# Antibody mutations against a sulfhydryl oxidase from Dinophyceae

The target is a sulfhydryl oxidase from Dinophyceae; the sequence used may be one domain of it: MASLAETNETKDICGAQWLLLWSTAAYAPENPSKDDKVALDIFFNKFQDLCRHGPYAQGYSNALRDHGPAPTSSRRELMLWLCMAENRCRTTAGLATIRCRYSDLMSRWRYADGYL

Starting antibody, heavy and light variable chains, each numbered sequentially from its first residue: VH: QVQLQQSDAELVKPGASVKISCKASGYTFEDDFMHWAKQKPEQGLEWIGYIYAEEGEIKYNEKFKGKATLTADKSSSTAYMQLNSLTSEDSAVYFCKRLDPSHWGQGTTLTVSS VL: DIQMTQSPASLSVSVGETVTITCRASENIRDRLAWYQQKQGKSPQLLVYAGSKLADGVPSRFSGSGSGTQYSLKINSLQSEDFGSYYCQHNEFFILTFGGGTRLEIK

In silico complex, binder last:
């Protein structure tokens, strides 16, 4: 089942925005530093202020309402939160939800260490 | 429709154990986090912990480690919370709560009296 | 370990009055705060999230404000259905921390 980021259509602003979200989460440090936590918090928790007009913006706002702000304590917590946020967007759009398993998300969005 | 149906009120004696259930319907149970919270009379809500059945993950508020044990049965779509070594301080209403979308069970009243 | 201190513990007010309930966090929580209404015998209902954003279906007489360590819920022109208990919550994905609550009673 395709992620919202996987549409990769130039006319699909939501797909482009979600590719950035997933890439940023998957390449966050496993245990973020204090400075990393601040940057991740601003990025993920102010995203809806920057992306008010995307076709799925309401779903992201609903995820912030229902789950609370994106956690910054670990990459695992951040990626599970983002998966649940995508599912709110998918439900709003009438799409089937995806499973939120950390190992599957990491395999999908992050190359193995040492890849060039 | 999403529903979280909790087990009936319990009246128990000090020292006993109790197991409170929370049966989910209207969504895929293992795809979401199930939180538990405690509310004592005339006091606020306290978070107990969560279980995430998709990965078998359980997290507790440190205050409730040893007091509460969280489990889940995917086949019956039911989360459970066992409370051990009951005292009058455990008398409260206990809620289960789904994370996304946010939905609360109706609450289970536990009364521990001698 | 973030602590939430809510005040006042109770208020006795009349329909039509305006009230403000406050919540102080032990450290900067960067708007990770929600407000709930709880009617007697019922589960909590979300009013405000992210410090100031109104949940769907909540009347505009409710508003949240604040930042950093201090947050407020304001109820303009109280209606009879607004009496009950109110809670702030530090709103994180894996940890739920609640304030002590405010009981709003009819005078």
């Amino acid at each position: 089942m395709a992620s919202l980021a996987e549409t990769n259509e130039t006319k699909d602003i939501c797909g482009a925005q979600w590719l950035l979200l997933w890439s940023t989460a998957a390449y966050a440090p496993e245990n973020p530093s204090k400075d990393d936590k601040v940057a991740l918090d601003i990025f993920f928790n102010k995203f809806q202020d920057l992306c008010r007009h995307g076709p799925y913006a309401q779903g992201y706002s609903n995820a912030l309402r229902d789950h609370g702000p994106a956690p910054t304590s670990s990459r695992r917590e951040l990626m599970l939160w983002l998966c649940m946020a995508e599912n709110r967007c998918r439900t709003t759009a009438g799409l089937a939800t995806i499973r939120c398993r950390y190992s599957d998300l990491m395999s999908r969005w992050r190359y193995a260490d040492g890849y060039l | 429709q999403v529903q979280l149906q909790q087990s009936d009120a319990e009246l128990v004696k000090p020292g006993a154990s109790v197991k409170i259930s929370c049966k989910a319907s209207g969504y895929t149970f293992e795809d979401d986090f199930m939180h538990w919270a405690k509310q004592k009379p005339e006091q606020g809500l306290e978070w107990i912990g969560y279980i995430y059945a998709e990965e078998g993950e359980i997290k507790y508020n440190e205050k409730f480690k040893g007091k509460a044990t969280l489990t889940a049965d995917k086949s019956s779509s039911t989360a459970y919370m066992q409370l051990n070594s009951l005292t009058s301080e455990d008398s409260a209403v206990y809620f289960c709560k789904r994370l996304d979308p946010s939905h609360w069970g109706q609450g289970t009243t536990l009364t521990v009296s001698s | 370990d973030i602590q939430m201190t809510q005040s006042p513990a109770s208020l006795s007010v009349s329909v039509g009055e305006t009230v403000t309930i406050t919540c102080r966090a032990s450290e900067n929580i960067r708007d990770r705060l929600a407000w709930y209404q709880q009617k007697q015998g019922k589960s909590p209902q979300l009013l405000v999230y992210a410090g100031s954003k109104l949940a769907d279906g909540v009347p505009s007489r409710f508003s949240g404000s604040g930042s950093g360590t201090q947050y407020s819920l304001k109820i303009n022109s109280l209606q009879s259905e607004d009496f009950g208990s109110y809670y702030c919550q530090h709103n994180e994905f894996f940890i739920l921390t609640f304030g002590g609550g405010t009981r709003l009673e009819i005078k």

No laboratory measurement stands behind what follows: the structures are computed, and each mutation's effect was judged from a structure prediction model's own confidence in the interface.

## Step 1: light Arg32 to leucine and light Phe93 to tyrosine

The first step put leucine in place of light Arg32 and tyrosine in place of light Phe93. Arg32, in CDR-L1, formed a salt bridge with target Asp41, packed against Pro69 and hydrogen-bonded to the backbone of Ala70. Phe93, in CDR-L3, sat against His67, Pro71, Trp81 and Met84 of the target.

Together, the mutations were predicted to be severely damaging, and the starting design remained the current lead. The model could not settle on a trustworthy placement, so there are no new contacts to read. One plausible factor is that leucine carries no charge to pair with Asp41, but the two mutations were not separated here.

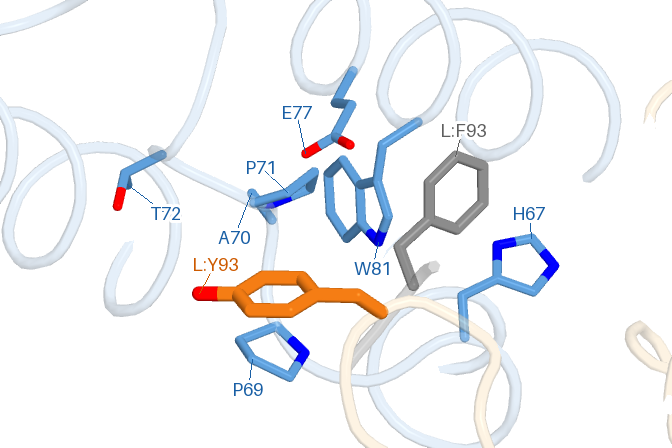
Tyrosine in place of light Phe93, with the old side chain in gray, the new one in orange and target residues including His67, Pro71 and Trp81 in blue. Throughout, dashed lines are the polar contacts of just the one model drawn; a bond that most other predictions lack is treated as absent in the text.

## Step 2: heavy Glu57 to isoleucine and heavy Lys97 to asparagine

Next came isoleucine in place of heavy Glu57 and asparagine in place of heavy Lys97. Glu57, in CDR-H2, formed a salt bridge with target Arg76. Lys97, in CDR-H3, had no steady contact with the target.

This pair was predicted to weaken binding greatly, so the lead did not change. Again the model gave no reliable pose. Isoleucine cannot form a salt bridge with Arg76, which may have contributed, though the change at Lys97 cannot be excluded.

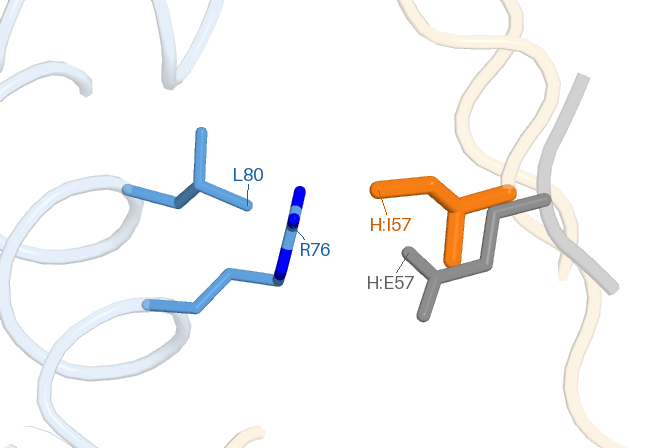
Isoleucine in place of heavy Glu57, shown with target Arg76 and Leu80.

## Step 3: heavy Pro101 to valine

A single mutation followed in CDR-H3: valine in place of heavy Pro101, which packed against target Asp66.

It was predicted to strengthen binding, and the valine was carried forward in a new current lead. Val101 still packed against Asp66 and added a hydrogen bond between its own backbone and that of Asp66. Proline's ring limits the hydrogen bonding its backbone can do, so relief from that limit is a likely reason.

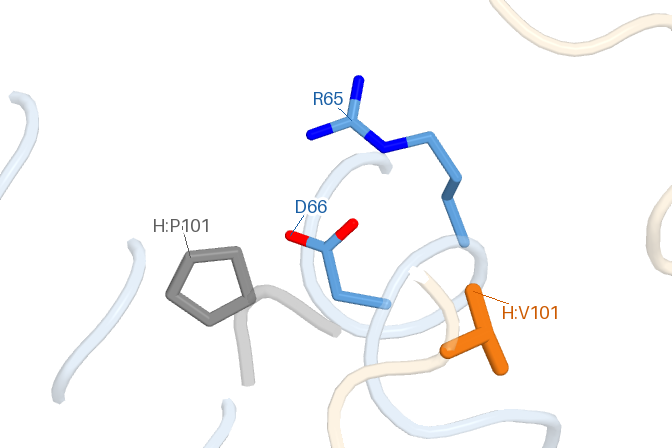
Valine in place of heavy Pro101 near target Arg65 and Asp66, with the old binder laid onto the new pose.

## Step 4: heavy Asp32 to glycine, heavy Val101 to alanine and light Phe93 to valine

Three mutations were combined: glycine in place of heavy Asp32, alanine in place of heavy Val101 and valine in place of light Phe93. Asp32, in CDR-H1, packed against target Met84. Val101 held its backbone hydrogen bond and packing at Asp66, while Phe93 lay against Pro71, Leu80, Trp81 and Met84.

The combination was predicted to diminish binding, and the current lead stood. Gly32 lost its steady contact, Ala101 had only a faint one with Asp66, and Val93 only grazed Pro71. All three new side chains are smaller, so lost packing is a reasonable inference, but the share of each is unknown.

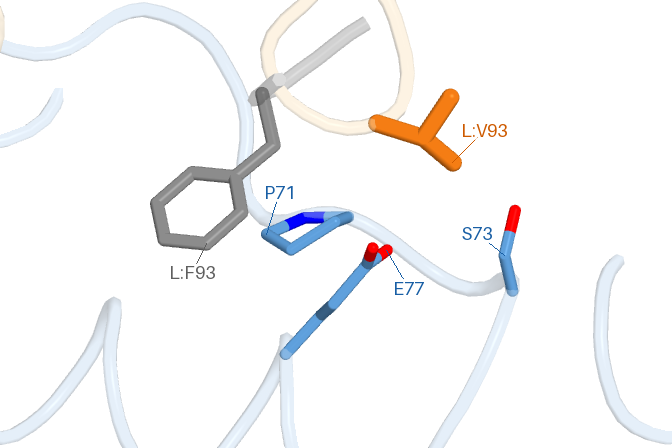
Valine in place of light Phe93 near target Pro71, Ser73 and Glu77, with the old binder laid onto the new pose.

## Step 5: light Lys53 to histidine

This step placed histidine in place of light Lys53, a CDR-L2 residue with only a marginal contact to target Gln48.

The mutation was predicted to be tolerated, with binding about unchanged, and it was not carried forward. His53 made no steady contact. With so little interaction there to begin with, a neutral result is unsurprising.

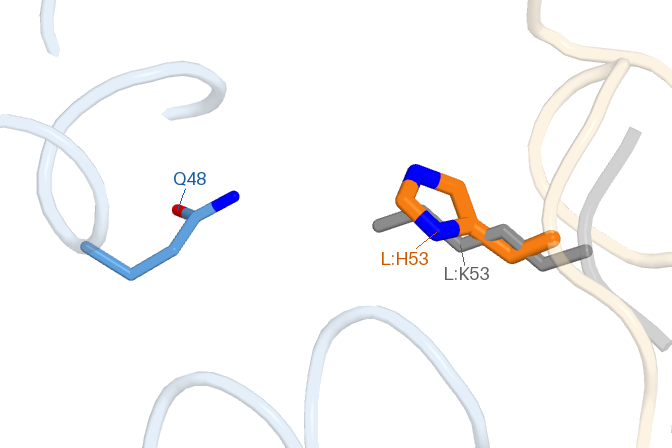
Histidine in place of light Lys53, shown with target Gln48.

## Step 6: light Tyr49 to lysine and light Phe93 to leucine

Here lysine took the place of light Tyr49, and leucine that of light Phe93. Tyr49, a framework residue, packed against target Arg65; Phe93 still lay against Pro71, Leu80, Trp81 and Met84.

The pair was predicted to be highly damaging, and the lead was kept. The antibody shifted on the target. Lys49 lost its steady contact, Leu93 packed against Ser73 instead, and heavy Glu54 lost its salt bridges with Arg99 and Arg101. Lysine and Arg65 are both positively charged, so repulsion may have played a part, but the effects of the two mutations remain entangled.

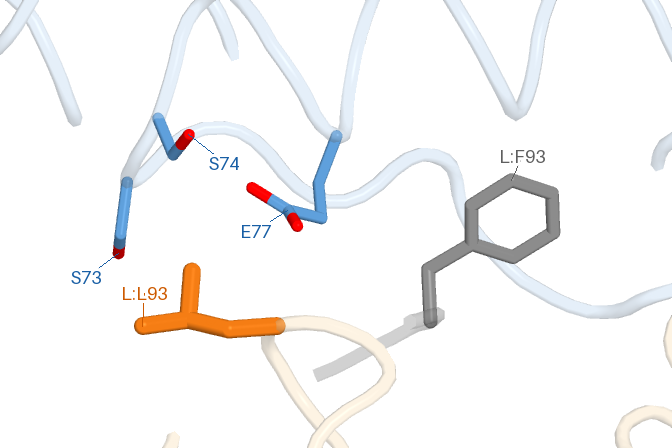
Leucine in place of light Phe93 near target Ser73, Ser74 and Glu77, with the old binder laid onto the new pose.

## Step 7: heavy Leu99 to proline, heavy Asp100 to lysine and light Asp56 to isoleucine

The mutations were proline in place of heavy Leu99, lysine in place of heavy Asp100 and isoleucine in place of light Asp56. Leu99 packed against target His67 and Met84. Asp100 packed against Asp66, despite their like charges, and formed a salt bridge with Arg88. Asp56, in CDR-L2, was only loosely in contact with Arg65.

As a set, they were predicted to weaken binding greatly, leaving the lead in place. Pro99 and Ile56 had no steady contacts. Lys100 formed a salt bridge with Asp66 but put its positive charge close to Arg88. That exchange of one charge conflict for another may have mattered; the set does not show which mutation did most harm.

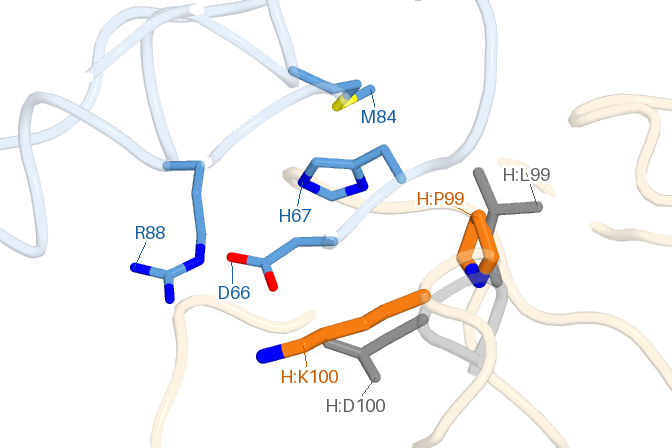
Proline in place of heavy Leu99 and lysine in place of heavy Asp100, near target Asp66, His67, Met84 and Arg88.

## Step 8: heavy Tyr52 to glutamate

Glutamate in place of heavy Tyr52 was tried alone. This CDR-H2 tyrosine hydrogen-bonded to the backbone of target Cys100.

The mutation was predicted to be damaging, and Tyr52 stayed in the lead. Glu52 hardly met Cys100, and neighboring heavy Glu55 lost its salt bridge with Arg76 and its hydrogen bond to the backbone of Tyr102. Another negative charge close to Glu55 may have disturbed this region, besides costing the tyrosine's own contact.

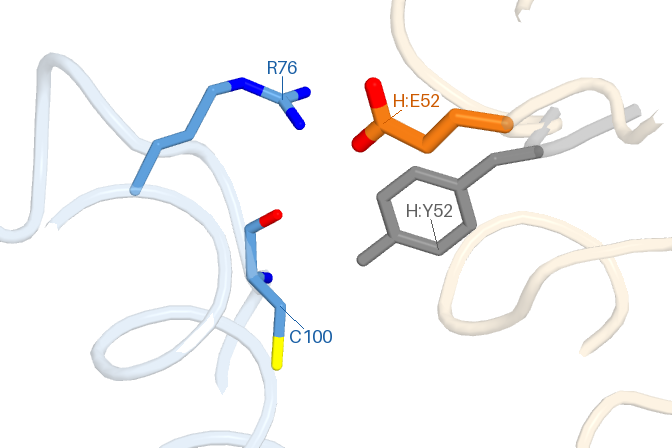
Glutamate in place of heavy Tyr52, shown with target Arg76 and Cys100.

## Step 9: heavy Asp32 to asparagine and light Tyr49 to histidine

This step paired asparagine in place of heavy Asp32 with histidine in place of light Tyr49. Asp32 packed against target Met84, and Tyr49 against Arg65.

Binding was predicted to be weakened, and neither mutation was kept. Asn32 lost its steady contact. His49 still packed against Arg65 and even gained a hydrogen bond to its backbone, so the local picture at position 49 does not explain the decline. Heavy Asp100 and Val101 also lost their packing on Asp66, but the contacts do not reveal which mutation was responsible.

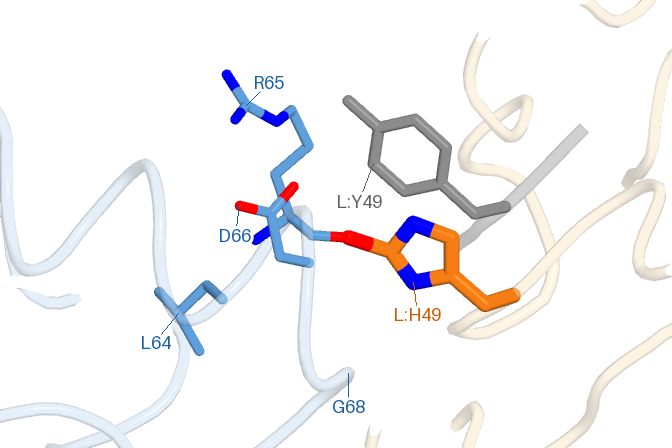
Histidine in place of light Tyr49 near target Leu64, Arg65, Asp66 and Gly68.

## Step 10: heavy Asp31 to asparagine and heavy Leu99 to glutamine

Asparagine was placed in place of heavy Asp31, and glutamine in place of heavy Leu99. Asp31, in CDR-H1, made only slight contact with target Met84 and Thr97; Leu99 packed against His67 and Met84.

The pair was predicted to be advantageous, and both mutations entered a new current lead. The Asn31 side chain hydrogen-bonded to the backbones of Ile98 and Cys100 and packed against Cys100. Gln99 had weaker contact than leucine with His67 and Met84. The new bonds at position 31 are a likely source of the gain, although the mutations were not tested apart.

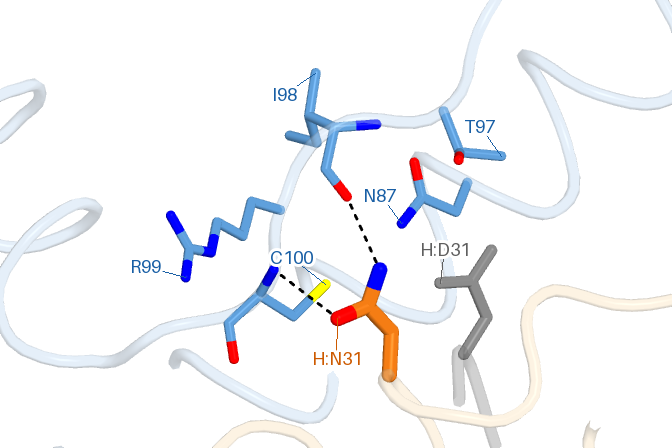
Asparagine in place of heavy Asp31 near target Asn87, Thr97, Ile98, Arg99 and Cys100.

## Step 11: heavy Glu57 to proline

Position 57 was revisited with a single mutation, proline in place of heavy Glu57, which still formed its salt bridge with target Arg76.

Proline was predicted to diminish binding, so glutamate was retained. Pro57 had no steady contact, and the backbone hydrogen bond from heavy Glu54 to Arg101 also disappeared. Loss of the negative charge facing Arg76 is the simplest inference, and it also fits the poor result with isoleucine.

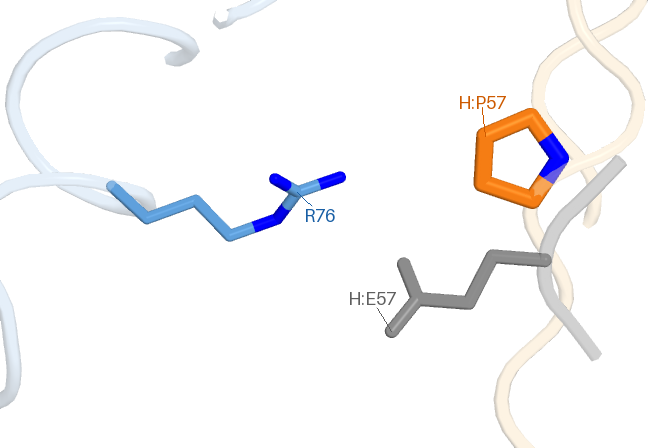
Proline in place of heavy Glu57, shown with target Arg76.

## Step 12: heavy Asp100 to glycine, light Lys53 to histidine and light Asn91 to arginine

Three mutations went in together: glycine in place of heavy Asp100, histidine in place of light Lys53 and arginine in place of light Asn91. Asp100 now packed against target His67; Lys53 and Asn91, the latter in CDR-L3, had no steady contacts.

The group was predicted to be damaging, and the lead was unchanged. Arg91 gained a hydrogen bond to the backbone of His67, but Gly100 kept only slight contact with Asp66 and His67. Glycine's lack of a side chain may have cost packing, though arginine's contribution cannot be separated.

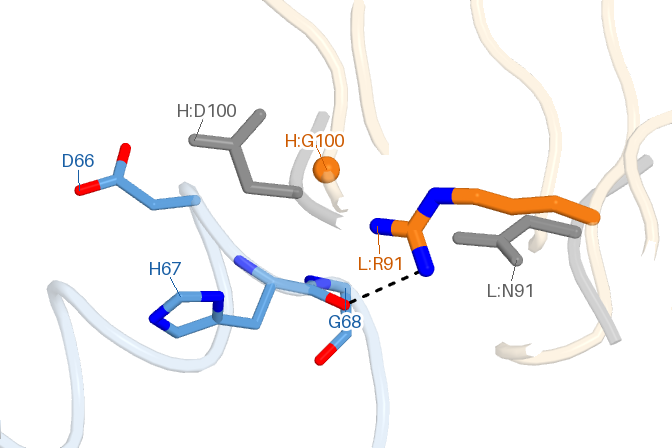
Arginine in place of light Asn91 and glycine in place of heavy Asp100, near target Asp66, His67 and Gly68.

## Step 13: light Lys53 to histidine

Histidine in place of light Lys53 was then tested alone in the current lead, where the lysine had no steady target contact.

It was again predicted to be tolerated, with essentially no change, and the lead kept its lysine. His53 also lacked steady contact. Heavy Asp32 lost its packing on Met84, yet the overall prediction barely moved. The position appears to lie outside the working interface.

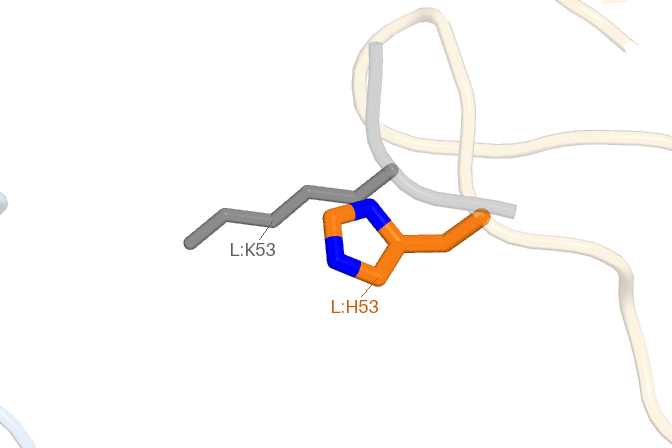
Histidine in place of light Lys53, with no target residue close enough to be drawn.

## Step 14: heavy Asn31 to tyrosine and heavy Asp100 to tyrosine

Two tyrosines were introduced, one in place of heavy Asn31 and one in place of heavy Asp100. Asn31 hydrogen-bonded to the backbones of target Ile98 and Cys100 and packed against Cys100, while Asp100 packed against His67.

The pair was predicted to be tolerated, leaving binding about level, and was not carried forward. Tyr31 exchanged the hydrogen bonds for packing across Thr97 to Cys100. Tyr100 packed against Asp66 and His67 and hydrogen-bonded to Asp66. Tyrosine's large, partly polar ring may have offset what was lost, but opposing effects could also be hidden within the pair.

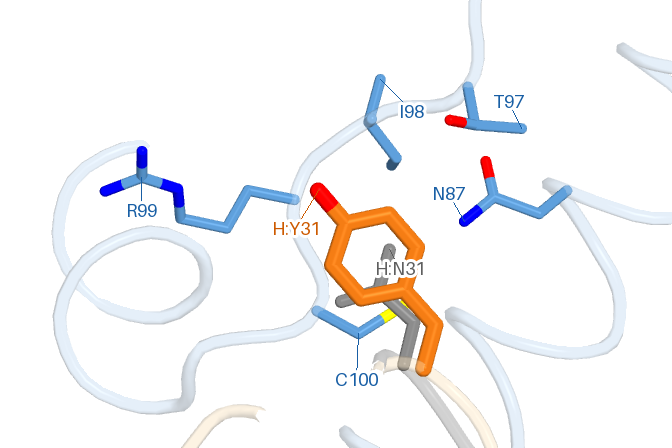
Tyrosine in place of heavy Asn31 near target Asn87, Thr97, Ile98, Arg99 and Cys100.

## Step 15: heavy Glu54 to phenylalanine and heavy Arg98 to methionine

This step used phenylalanine in place of heavy Glu54 and methionine in place of heavy Arg98. Glu54, in CDR-H2, formed salt bridges with target Arg99 and Arg101, packed against both and made a backbone hydrogen bond to Arg101. Arg98, in CDR-H3, had slight contact with His67.

Together they were predicted to weaken binding, and the lead was preserved. Phe54 packed well against Arg99, Cys100 and Arg101 but could not form salt bridges, while Met98 had no steady contact. Packing alone may not replace a negative charge between two arginines, although the change at Arg98 leaves some doubt.

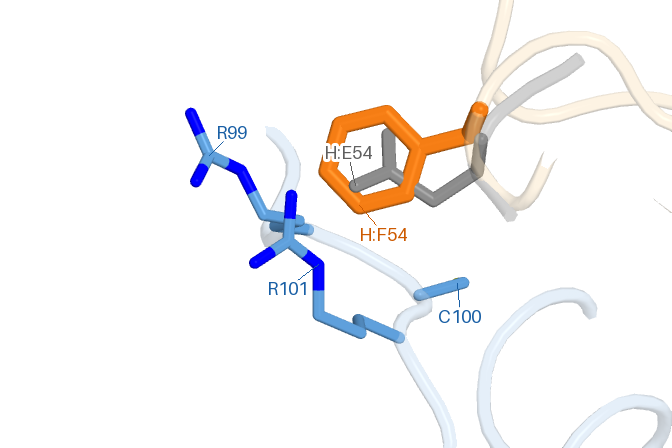
Phenylalanine in place of heavy Glu54, shown with target Arg99, Cys100 and Arg101.

## Step 16: light Arg32 to tyrosine, light Lys53 to histidine and light Phe93 to tyrosine

Three light-chain mutations were combined: tyrosine in place of Arg32, histidine in place of Lys53 and tyrosine in place of Phe93. Arg32 still had its salt bridge with target Asp41, packing on Pro69 and hydrogen bond to the backbone of Ala70. Lys53 had no steady contact, and Phe93 packed against Pro71, Glu77, Trp81 and Met84.

The combination was predicted to boost binding, and all three mutations passed into a new current lead. Tyr32 hydrogen-bonded to Asp41 and Asn45 and packed against both as well as Pro69. Tyr93 moved its packing to Pro71, Thr72 and Ser73, while light Phe94 gained packing on Pro71 and Trp81. Tyrosine's mix of aromatic surface and polarity suits this mixed patch, but the gain cannot be divided between positions 32 and 93.

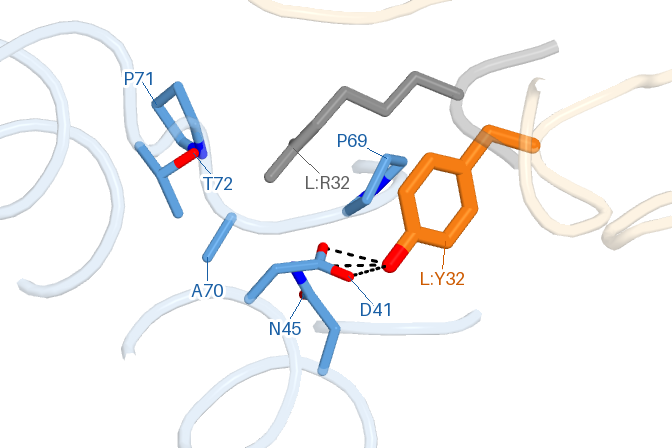
Tyrosine in place of light Arg32 near target Asp41, Asn45, Pro69, Ala70, Pro71 and Thr72.

## Step 17: heavy Asp100 to leucine

The last mutation was leucine in place of heavy Asp100, which packed against target His67.

It was predicted to be severely damaging, and Asp100 was retained. Leu100 still packed against His67, so the local contact does not explain the size of the drop. Farther away, heavy Thr28 lost its hydrogen bond to Thr97, and heavy Asn31 lost packing on Arg99 and Cys100. A greasy side chain may simply be a poor fit beside charged Asp66 and Arg88.

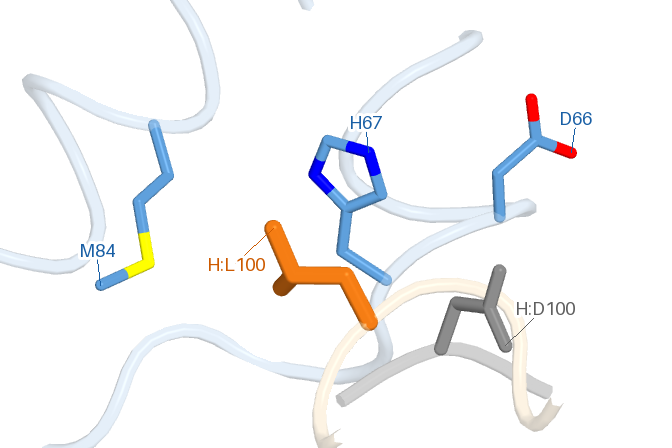
Leucine in place of heavy Asp100, shown with target Asp66, His67 and Met84.

## The final design

The lead from step 16 was the overall best, and it was predicted to bind far more strongly than the starting antibody. It carries heavy Asn31, Gln99 and Val101, with light Tyr32, His53 and Tyr93.

Final antibody, heavy and light variable chains: VH: QVQLQQSDAELVKPGASVKISCKASGYTFENDFMHWAKQKPEQGLEWIGYIYAEEGEIKYNEKFKGKATLTADKSSSTAYMQLNSLTSEDSAVYFCKRQDVSHWGQGTTLTVSS VL: DIQMTQSPASLSVSVGETVTITCRASENIRDYLAWYQQKQGKSPQLLVYAGSHLADGVPSRFSGSGSGTQYSLKINSLQSEDFGSYYCQHNEYFILTFGGGTRLEIK

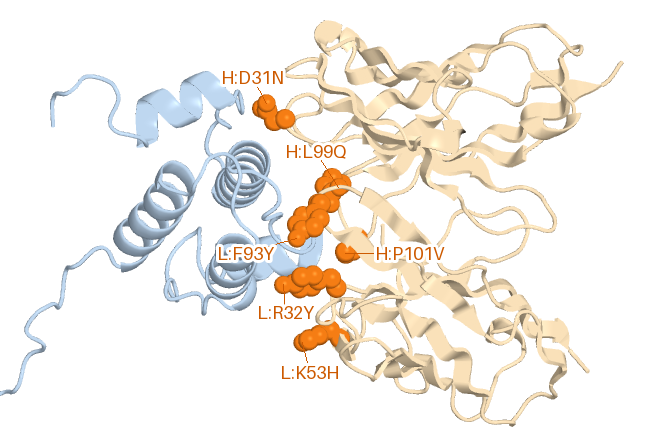
The whole final complex, with the target in pale blue, the antibody in pale orange and the side chains that differ from the start as orange spheres.

## What this target wants from a binder

The predictions favor negative charge in CDR-H2, facing the target's arginines. Heavy Glu57 pairs with Arg76, and both uncharged replacements did worse, one of them tested alone. Heavy Glu54 pairs with Arg99 and Arg101; replacing it also appeared harmful, though only alongside another mutation. Heavy Glu55 contacts Arg76, Arg101 and Tyr102, but was never mutated. Between these residues, heavy Tyr52 is better left as tyrosine than made another glutamate.

In CDR-H1, position 31 favors a side chain able to reach the backbones of Ile98 and Cys100. Asparagine does this, and tyrosine may be an acceptable substitute. In CDR-H3, valine at position 101 is favored over proline beside Asp66. Position 100 should avoid leucine; aspartate is the safest choice, with tyrosine possibly tolerated.

On the light chain, position 32 favors a side chain that can engage Asp41, as arginine and especially tyrosine do in the models. Position 93 seems to want an aromatic ring: the designs with valine or leucine there fared worse, though always with other mutations present. Tyrosine at 93 appeared in both a poor combination and the best one, so its partners matter. Tyr49, beside Arg65, is best left alone, since both combinations that changed it declined. Position 53 has little influence and could be used to tune other properties.